A minibinder for a Paracoccus BLUF domain protein

The binder covers a patch of this BLUF domain-containing protein from Paracoccus where helices meet beta strands. The patch has a hydrophobic, partly aromatic middle, with charged side chains around its rim.

The target sequence is: MTSDLADIEGLAYYLYRSAARPGLNGEDLQLILSSARRRNQSLGLTGCLHHEDGLFFQWLEGPADGLREVVALLEADERHQDLLVLDQGALQHRRFQDWRMRFSDRDRASLMDWFAGSDSSTVHRGDYVGGVVAFMMSVTV

The starting binder, 63 residues long, is: RPMTQAERRAEIRERLIGKSRSQKRDVMDFAIDRYNAGTGVSRSVLVELAREFGLEELLAELD

Backbone model:
């Protein structure tokens, strides 16, 4: 049983991992971020995008209609491939306060180091998806 | 600028040494995820690391 976004009418979230297109550079990342931030603001979406070692991880949250629109665009976006939904569903309260996409990369914070050093959180131990969420909640601007 | 396979292996191995089983599992899950996405270390390196650190059940996650 899955909580598909199509069945949700209120606040929702979408967590995915994808592979960045080979050759994607820092200018490409800035263009991705600027267009995402404009779109998220207009659709009432908040979230976090993390880029590390060729992978994108993204948490998106907000009104289900706007989120479904963005998910369709993500599925068609040629700047990444091999999109894997890690989790999705209804959301009671926003996890992120920014009206734009929070961003991190390996230079700011490393997901691998987070997993290696995260002894203090019992909620996320032994659960890869939960660990990704905790990491993204820990990232500061 | 690209890291060699040996450098990538060492990076992962360093983050496994002395860690709890839960930490080791999460580090290896991330390394396997990179492999399945077409990046990271080779399959044989992941098998070696999983065997060295007692995480062979994770090898079922390899594509």
């Amino acid at each position: 049983m899955t909580s598909d976004l199509a069945d949700i009418e209120g606040l929702a979230y979408y967590l995915y991992r994808s592979a960045a297109r080979p050759g994607l550079n820092g200018e490409d990342l800035q263009l991705i971020l600027s267009s995402a931030r404009r779109r998220n603001q207009s659709l009432g979406l908040t979230g976090c995008l993390h880029h590390e070692d060729g992978l994108f991880f993204q948490w998106l949250e907000g009104p289900a209609d706007g989120l479904r629109e963005v998910v369709a665009l993500l599925e068609a976006d040629e700047r990444h491939q091999d999109l894997l939904v890690l989790d999705q569903g209804a959301l009671q309260h926003r996890r992120f306060q920014d009206w734009r996409m929070r961003f991190s990369d390996r230079d700011r914070a490393s997901l691998m180091d987070w997993f290696a050093g995260s002894d203090s959180s019992t909620v996320h131990r032994g659960d890869y998806v939960g660990g990704v969420v905790a990491f993204m909640m820990s990232v500061t601007v | 600028r690209p890291m060699t396979q040996a450098e990538r292996r060492a990076e992962i191995r360093e983050r496994l040494i002395g860690k709890s089983r839960s930490q080791k599992r999460d580090v290896m899950d991330f390394a396997i995820d990179r492999y399945n996405a077409g990046t990271g270390v080779s399959r044989s390196v992941l098998v070696e690391l999983a065997r060295e650190f007692g995480l062979e059940e994770l090898l079922a996650e390899l594509d």

The structures and every effect on binding described here come from computation, not experiment.

At the start, the binder's second helix sets F30 among target E52, L55, F57, L111, M112, F115 and Y128, while its first helix lies by target R106, M112, D113 and A116. Each design makes substitutions in the incumbent, the best binder so far, and is compared with it.

The first design, V27L/F30V, scores far below the incumbent. It has no reliable predicted pose, so its contacts cannot be read. Binder V27 originally rests on target F115 and A116, and F30 fills the hydrophobic middle. Valine probably leaves much of that space empty, but the two substitutions are not separated here.

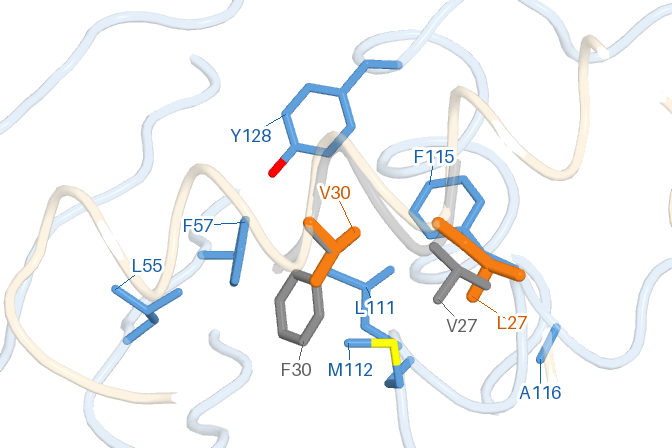
V27L/F30V near target F57, M112 and F115, with old side chains gray, new ones orange and target residues blue. Only one of the repeated predictions is pictured each time, with dashes for its possible hydrogen bonds; the text follows the consensus of the predictions, so the two can differ.

E11K also scores far below the incumbent, and its placement is uncertain. Binder E11, on the first helix, forms a salt bridge with target R106 while lying near the like-charged D53. Lysine might suit D53, but it would replace the bridge with repulsion, which plausibly matters more.

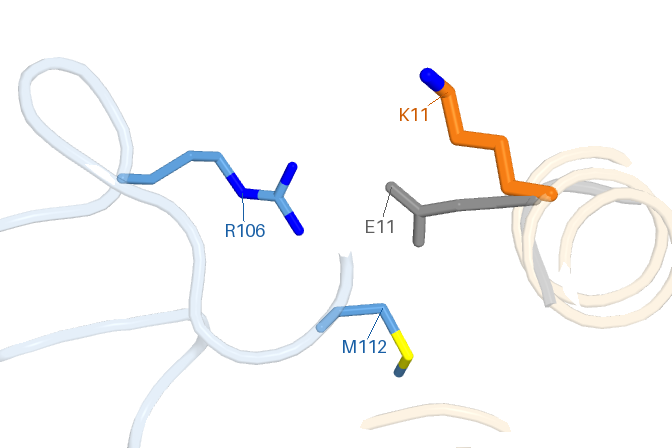
E11K beside target R106 and M112.

With E11W, the design scores below the incumbent, again without a dependable pose. Tryptophan cannot form the bridge to target R106 either. The milder setback fits the idea that removing this charge costs less than reversing it.

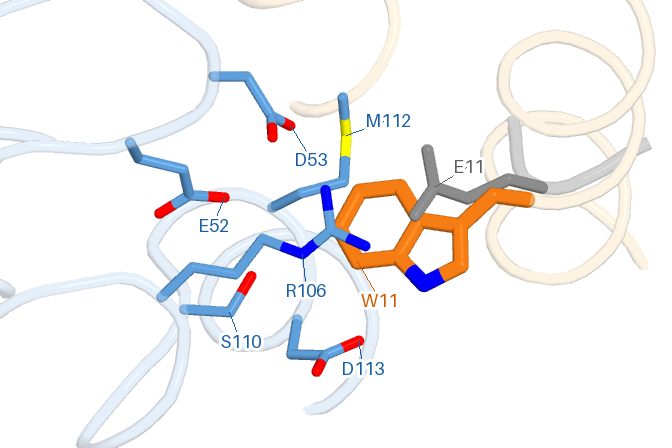
E11W near target D53, R106 and M112.

R15E/S22T lands far below the incumbent, with no trustworthy pose. Binder R15, on the first helix, lies against target M112 and A116 and pairs with D113, whereas S22 has no steady contact. A glutamate facing D113 is the likelier problem, though neither substitution is tested alone.

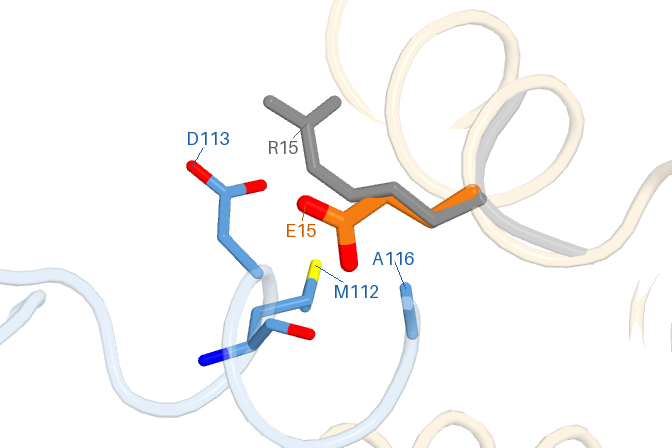
R15E, laid onto the earlier design's pose, near target M112, D113 and A116.

Q23K scores below the incumbent. Binder Q23, early in the second helix, touches target A116 and hydrogen-bonds to its backbone. Lysine may reproduce the amide's geometry poorly, but the variant's pose is too uncertain to tell.

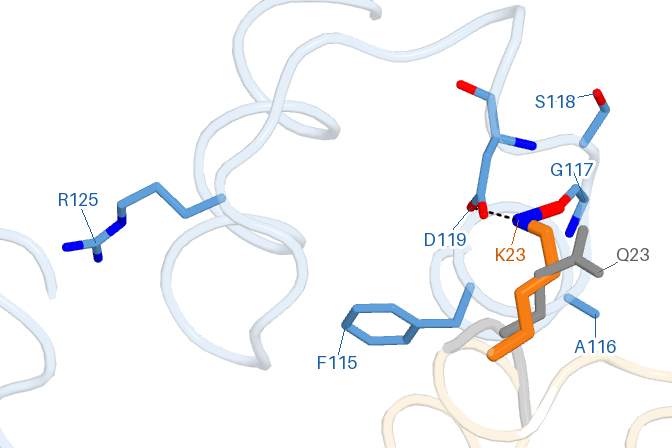
Q23K near target F115, A116 and G117.

F30Y scores far above the incumbent and replaces it. The ring keeps most of its target neighbors, exchanging L55 for D53, and the residue now hydrogen-bonds to D53. Tyrosine seems to suit a hydrophobic hollow with an acidic edge, since it offers both an aromatic ring and a hydroxyl. Elsewhere, binder E11 takes over from I12 against target M112, binder S22 bonds to target S120, and binder T39 reaches target A19.

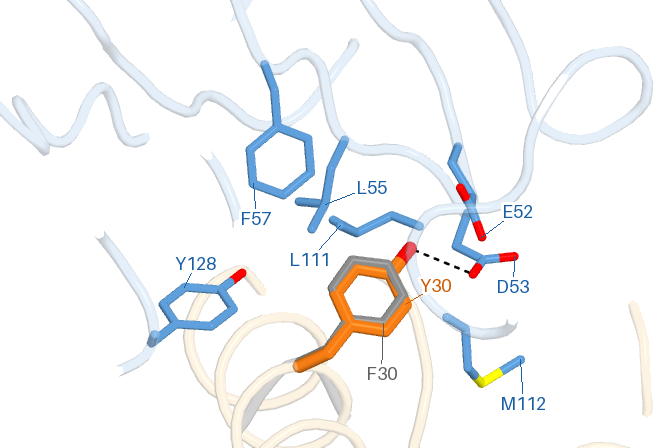
F30Y among target E52, D53, F57, M112 and Y128.

V27L, now on its own, scores below the new incumbent. Leucine keeps target F115 and A116 and adds M112, but binder K19 loses its hydrogen bond to the target A116 backbone, and binder S22 loses its bond to target S120. The larger side chain may nudge the helix out of place.

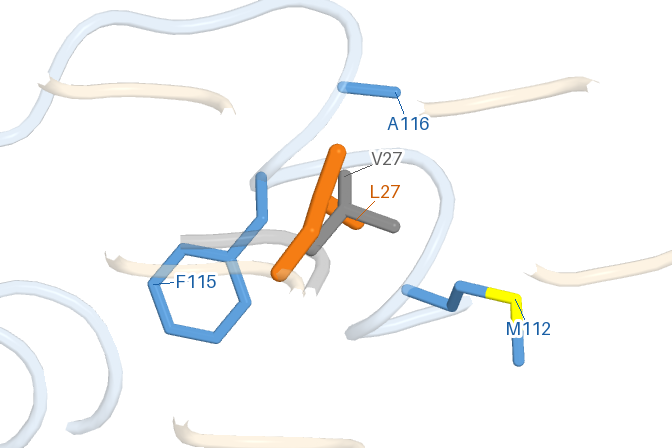
V27L against target M112, F115 and A116.

Next, T39H scores far below the incumbent. Binder T39, in the loop after the second helix, touches target A19, G54 and L55 and bonds to the D53 backbone. Histidine bonds to the backbone of target A20 and G54 instead, and binder Y30 no longer packs against target D53. The ring may be too bulky here, disturbing the fit along the helix.

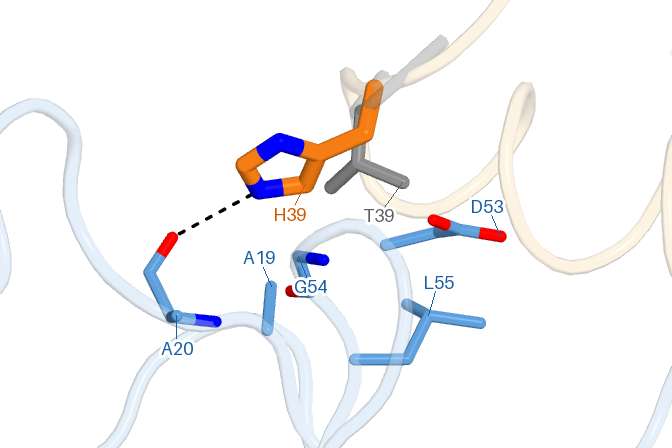
T39H near target A19, A20, D53 and G54.

D29P scores far below the incumbent and yields no reliable pose. Binder D29 leans on target Y128 from the middle of the second helix. Proline lacks a backbone amide hydrogen and tends to kink helices, so it probably distorts the segment carrying Y30.

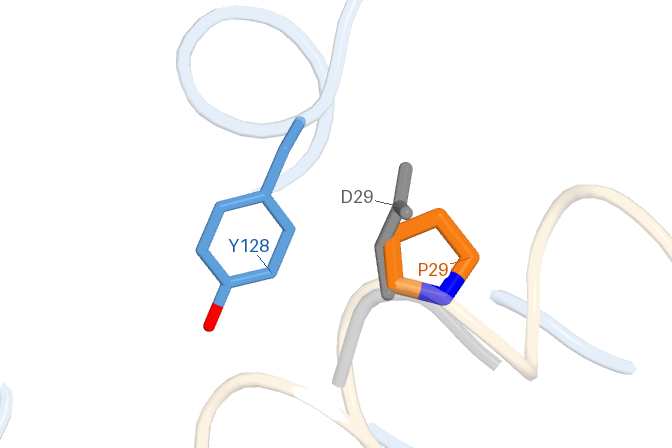
D29P beside target Y128.

D26L scores above the incumbent and is carried forward with F30Y. On the binder's second helix, the aspartate touches target F115 and hydrogen-bonds to S120. Leucine gives up that bond, keeps F115 and reaches target D127. A nonpolar side chain beside the phenylalanine ring is probably easier to bury than a carboxylate, enough to outweigh this loss and that of binder S22's bond to target S120.

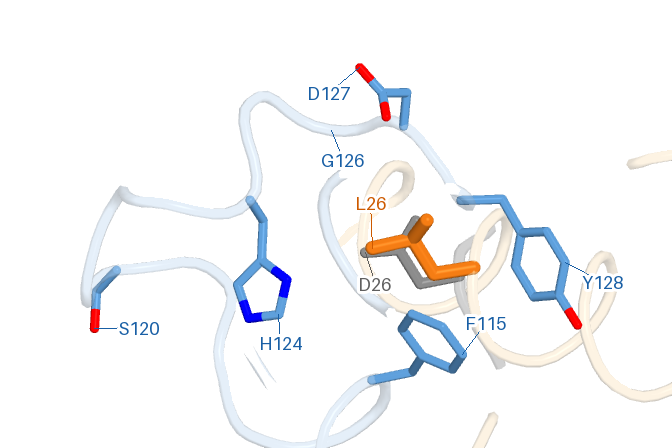
D26L near target F115, S120 and D127.

The pair R15T/Q23M falls far below the incumbent. Threonine only grazes target M112 and A116 and has no salt bridge to D113. Methionine trades the bond to the target A116 backbone for contact with D119, and binder K19's bond to that backbone goes too. Either substitution could be responsible, as both remove polar anchors.

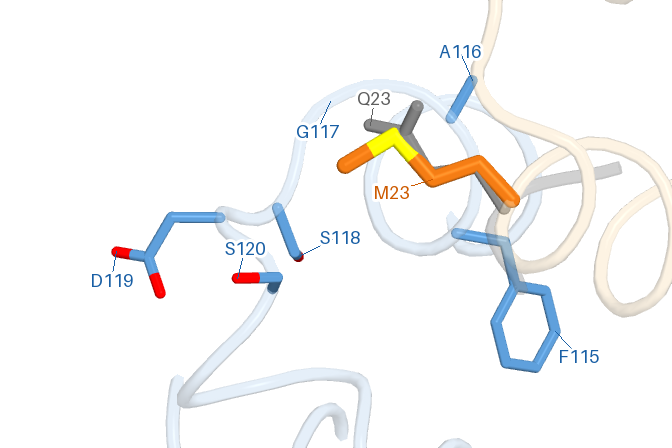
Q23M near target A116, S118 and D119.

D29Q/T39G scores above the incumbent, and both substitutions are kept. Glutamine still rests on target Y128, while glycine drops threonine's contacts with target D53 and G54. Binder S22 gains a bond to the target H124 backbone and binder L26 reaches target V123, although binder Y30 leaves target Y128. Removing a charge at 29 or freeing the loop at 39 may let the helix settle differently, but the credit cannot be divided.

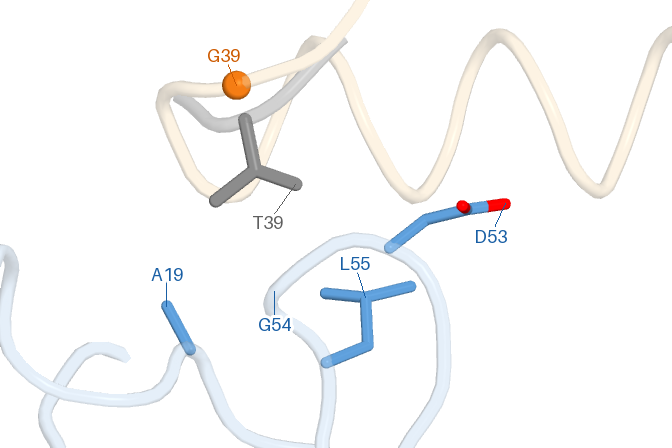
T39G near target A19, D53, G54 and L55.

N36H scores about level with the incumbent, which stays. Binder N36, late in the second helix, has no steady target contact, and histidine merely brushes target D82. The position appears too peripheral for this exchange to matter.

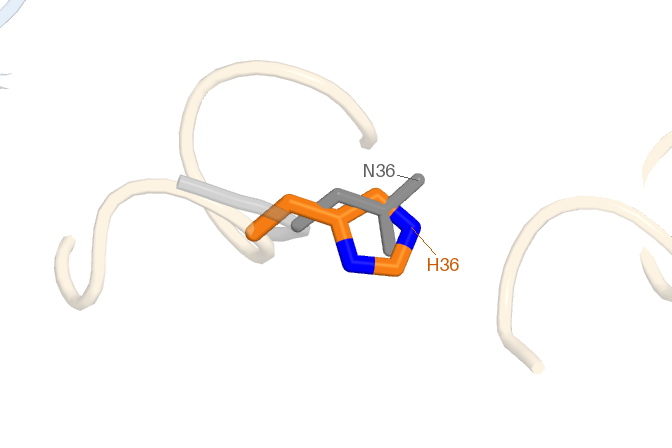
N36H, with no target residue close enough to be drawn.

For V27I/R34K, the design scores far below the incumbent. Valine by now touches target M112, F115 and A116, while isoleucine keeps only A116. Lysine preserves arginine's salt bridge to target D53 and its packing on L55, and adds a bond to the D53 backbone. Binder K19 loses its bond to target A116, as it does with V27L. That points toward position 27, without clearing R34K.

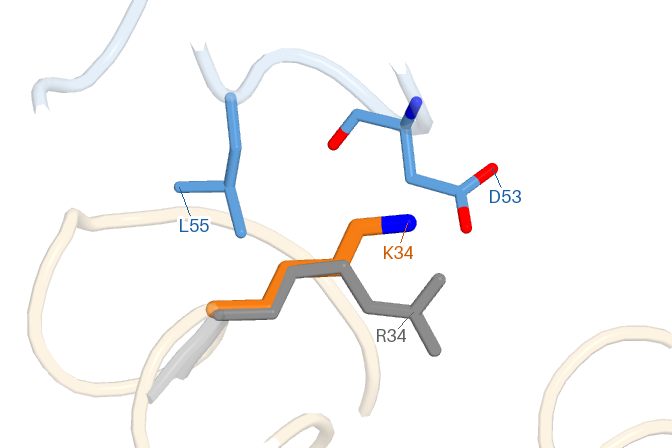
R34K beside target D53 and L55.

R25F/N36H scores below the incumbent. Neither arginine nor phenylalanine at binder position 25, on the second helix, makes steady target contact, yet binder S22 loses its bond to target H124 and binder L26 loses target V123. Since N36H alone changes little, R25F is the likelier cause, though its own contacts do not explain why.

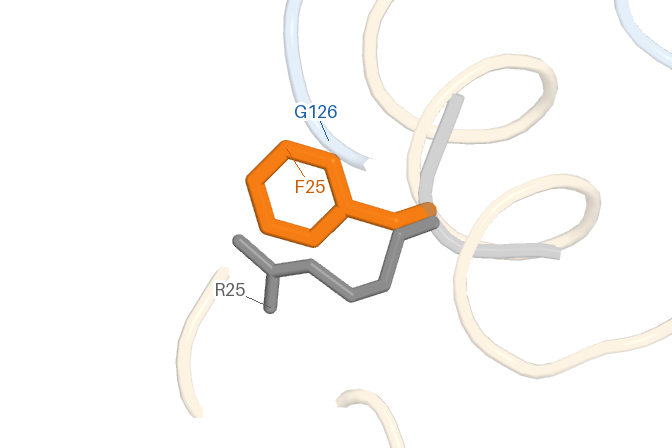
R25F near target G126.

I17E/R25F scores far below the incumbent. Binder loop position 17 stays clear of the target with either side chain. F25 now touches target V123, but the same S22 and L26 contacts disappear, along with binder K19's bond to target A116. Glutamate might unsettle the loop between the first two helices, although its effect is not isolated.

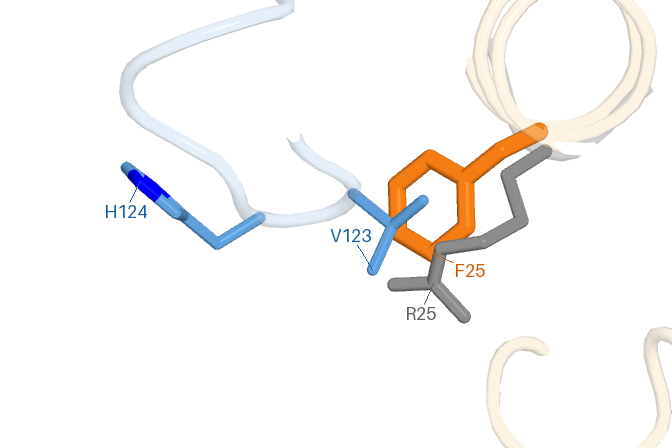
R25F near target V123 and H124.

The best design overall carries D26L/D29Q/F30Y/T39G. It scores far above the starting binder, and its interface is predicted with confidence.

Its sequence is: RPMTQAERRAEIRERLIGKSRSQKRLVMQYAIDRYNAGGGVSRSVLVELAREFGLEELLAELD

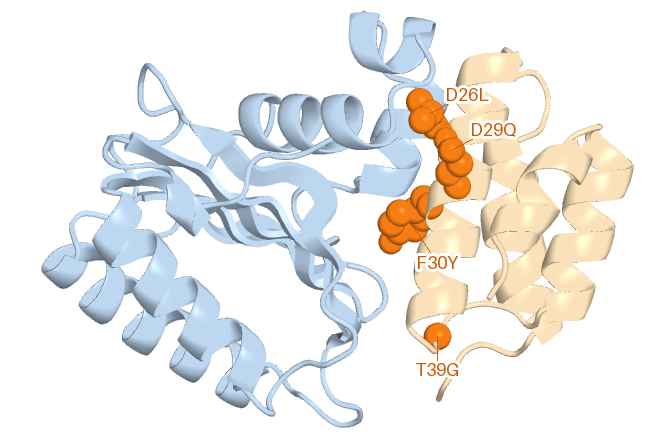
The final complex, with the target pale blue, the binder pale orange and side chains that differ from the start as orange spheres.

For this target, the predictions favor a helix that sets tyrosine at binder position 30 among target L55, F57, L111, M112 and F115, within hydrogen-bonding reach of D53. Beside it, they favor leucine at 26 against target F115 and V123, and a compact valine at 27 over M112, F115 and A116.

Around that core, the favored binder keeps complementary charges: E11 with target R106, R15 with target D113, D33 with target R17 and R34 with target D53. The last two persist in the model but are never tested singly. Binder K19 and Q23 bond to the target A116 backbone, and binder S22 to that of target H124. Glutamine at 29 and glycine at 39 are favored as a pair, while position 36 tolerates histidine.

The predictions argue against losing the acid at binder position 11, replacing glutamine at 23, enlarging 27, or placing proline at 29 or histidine at 39. Designs that lose arginine at 15, shrink 30 or put phenylalanine at 25 also score lower, though those substitutions appear only in combination. Across the designs, an added contact is no guarantee of stronger predicted binding, especially when neighboring hydrogen bonds to the target backbone are lost.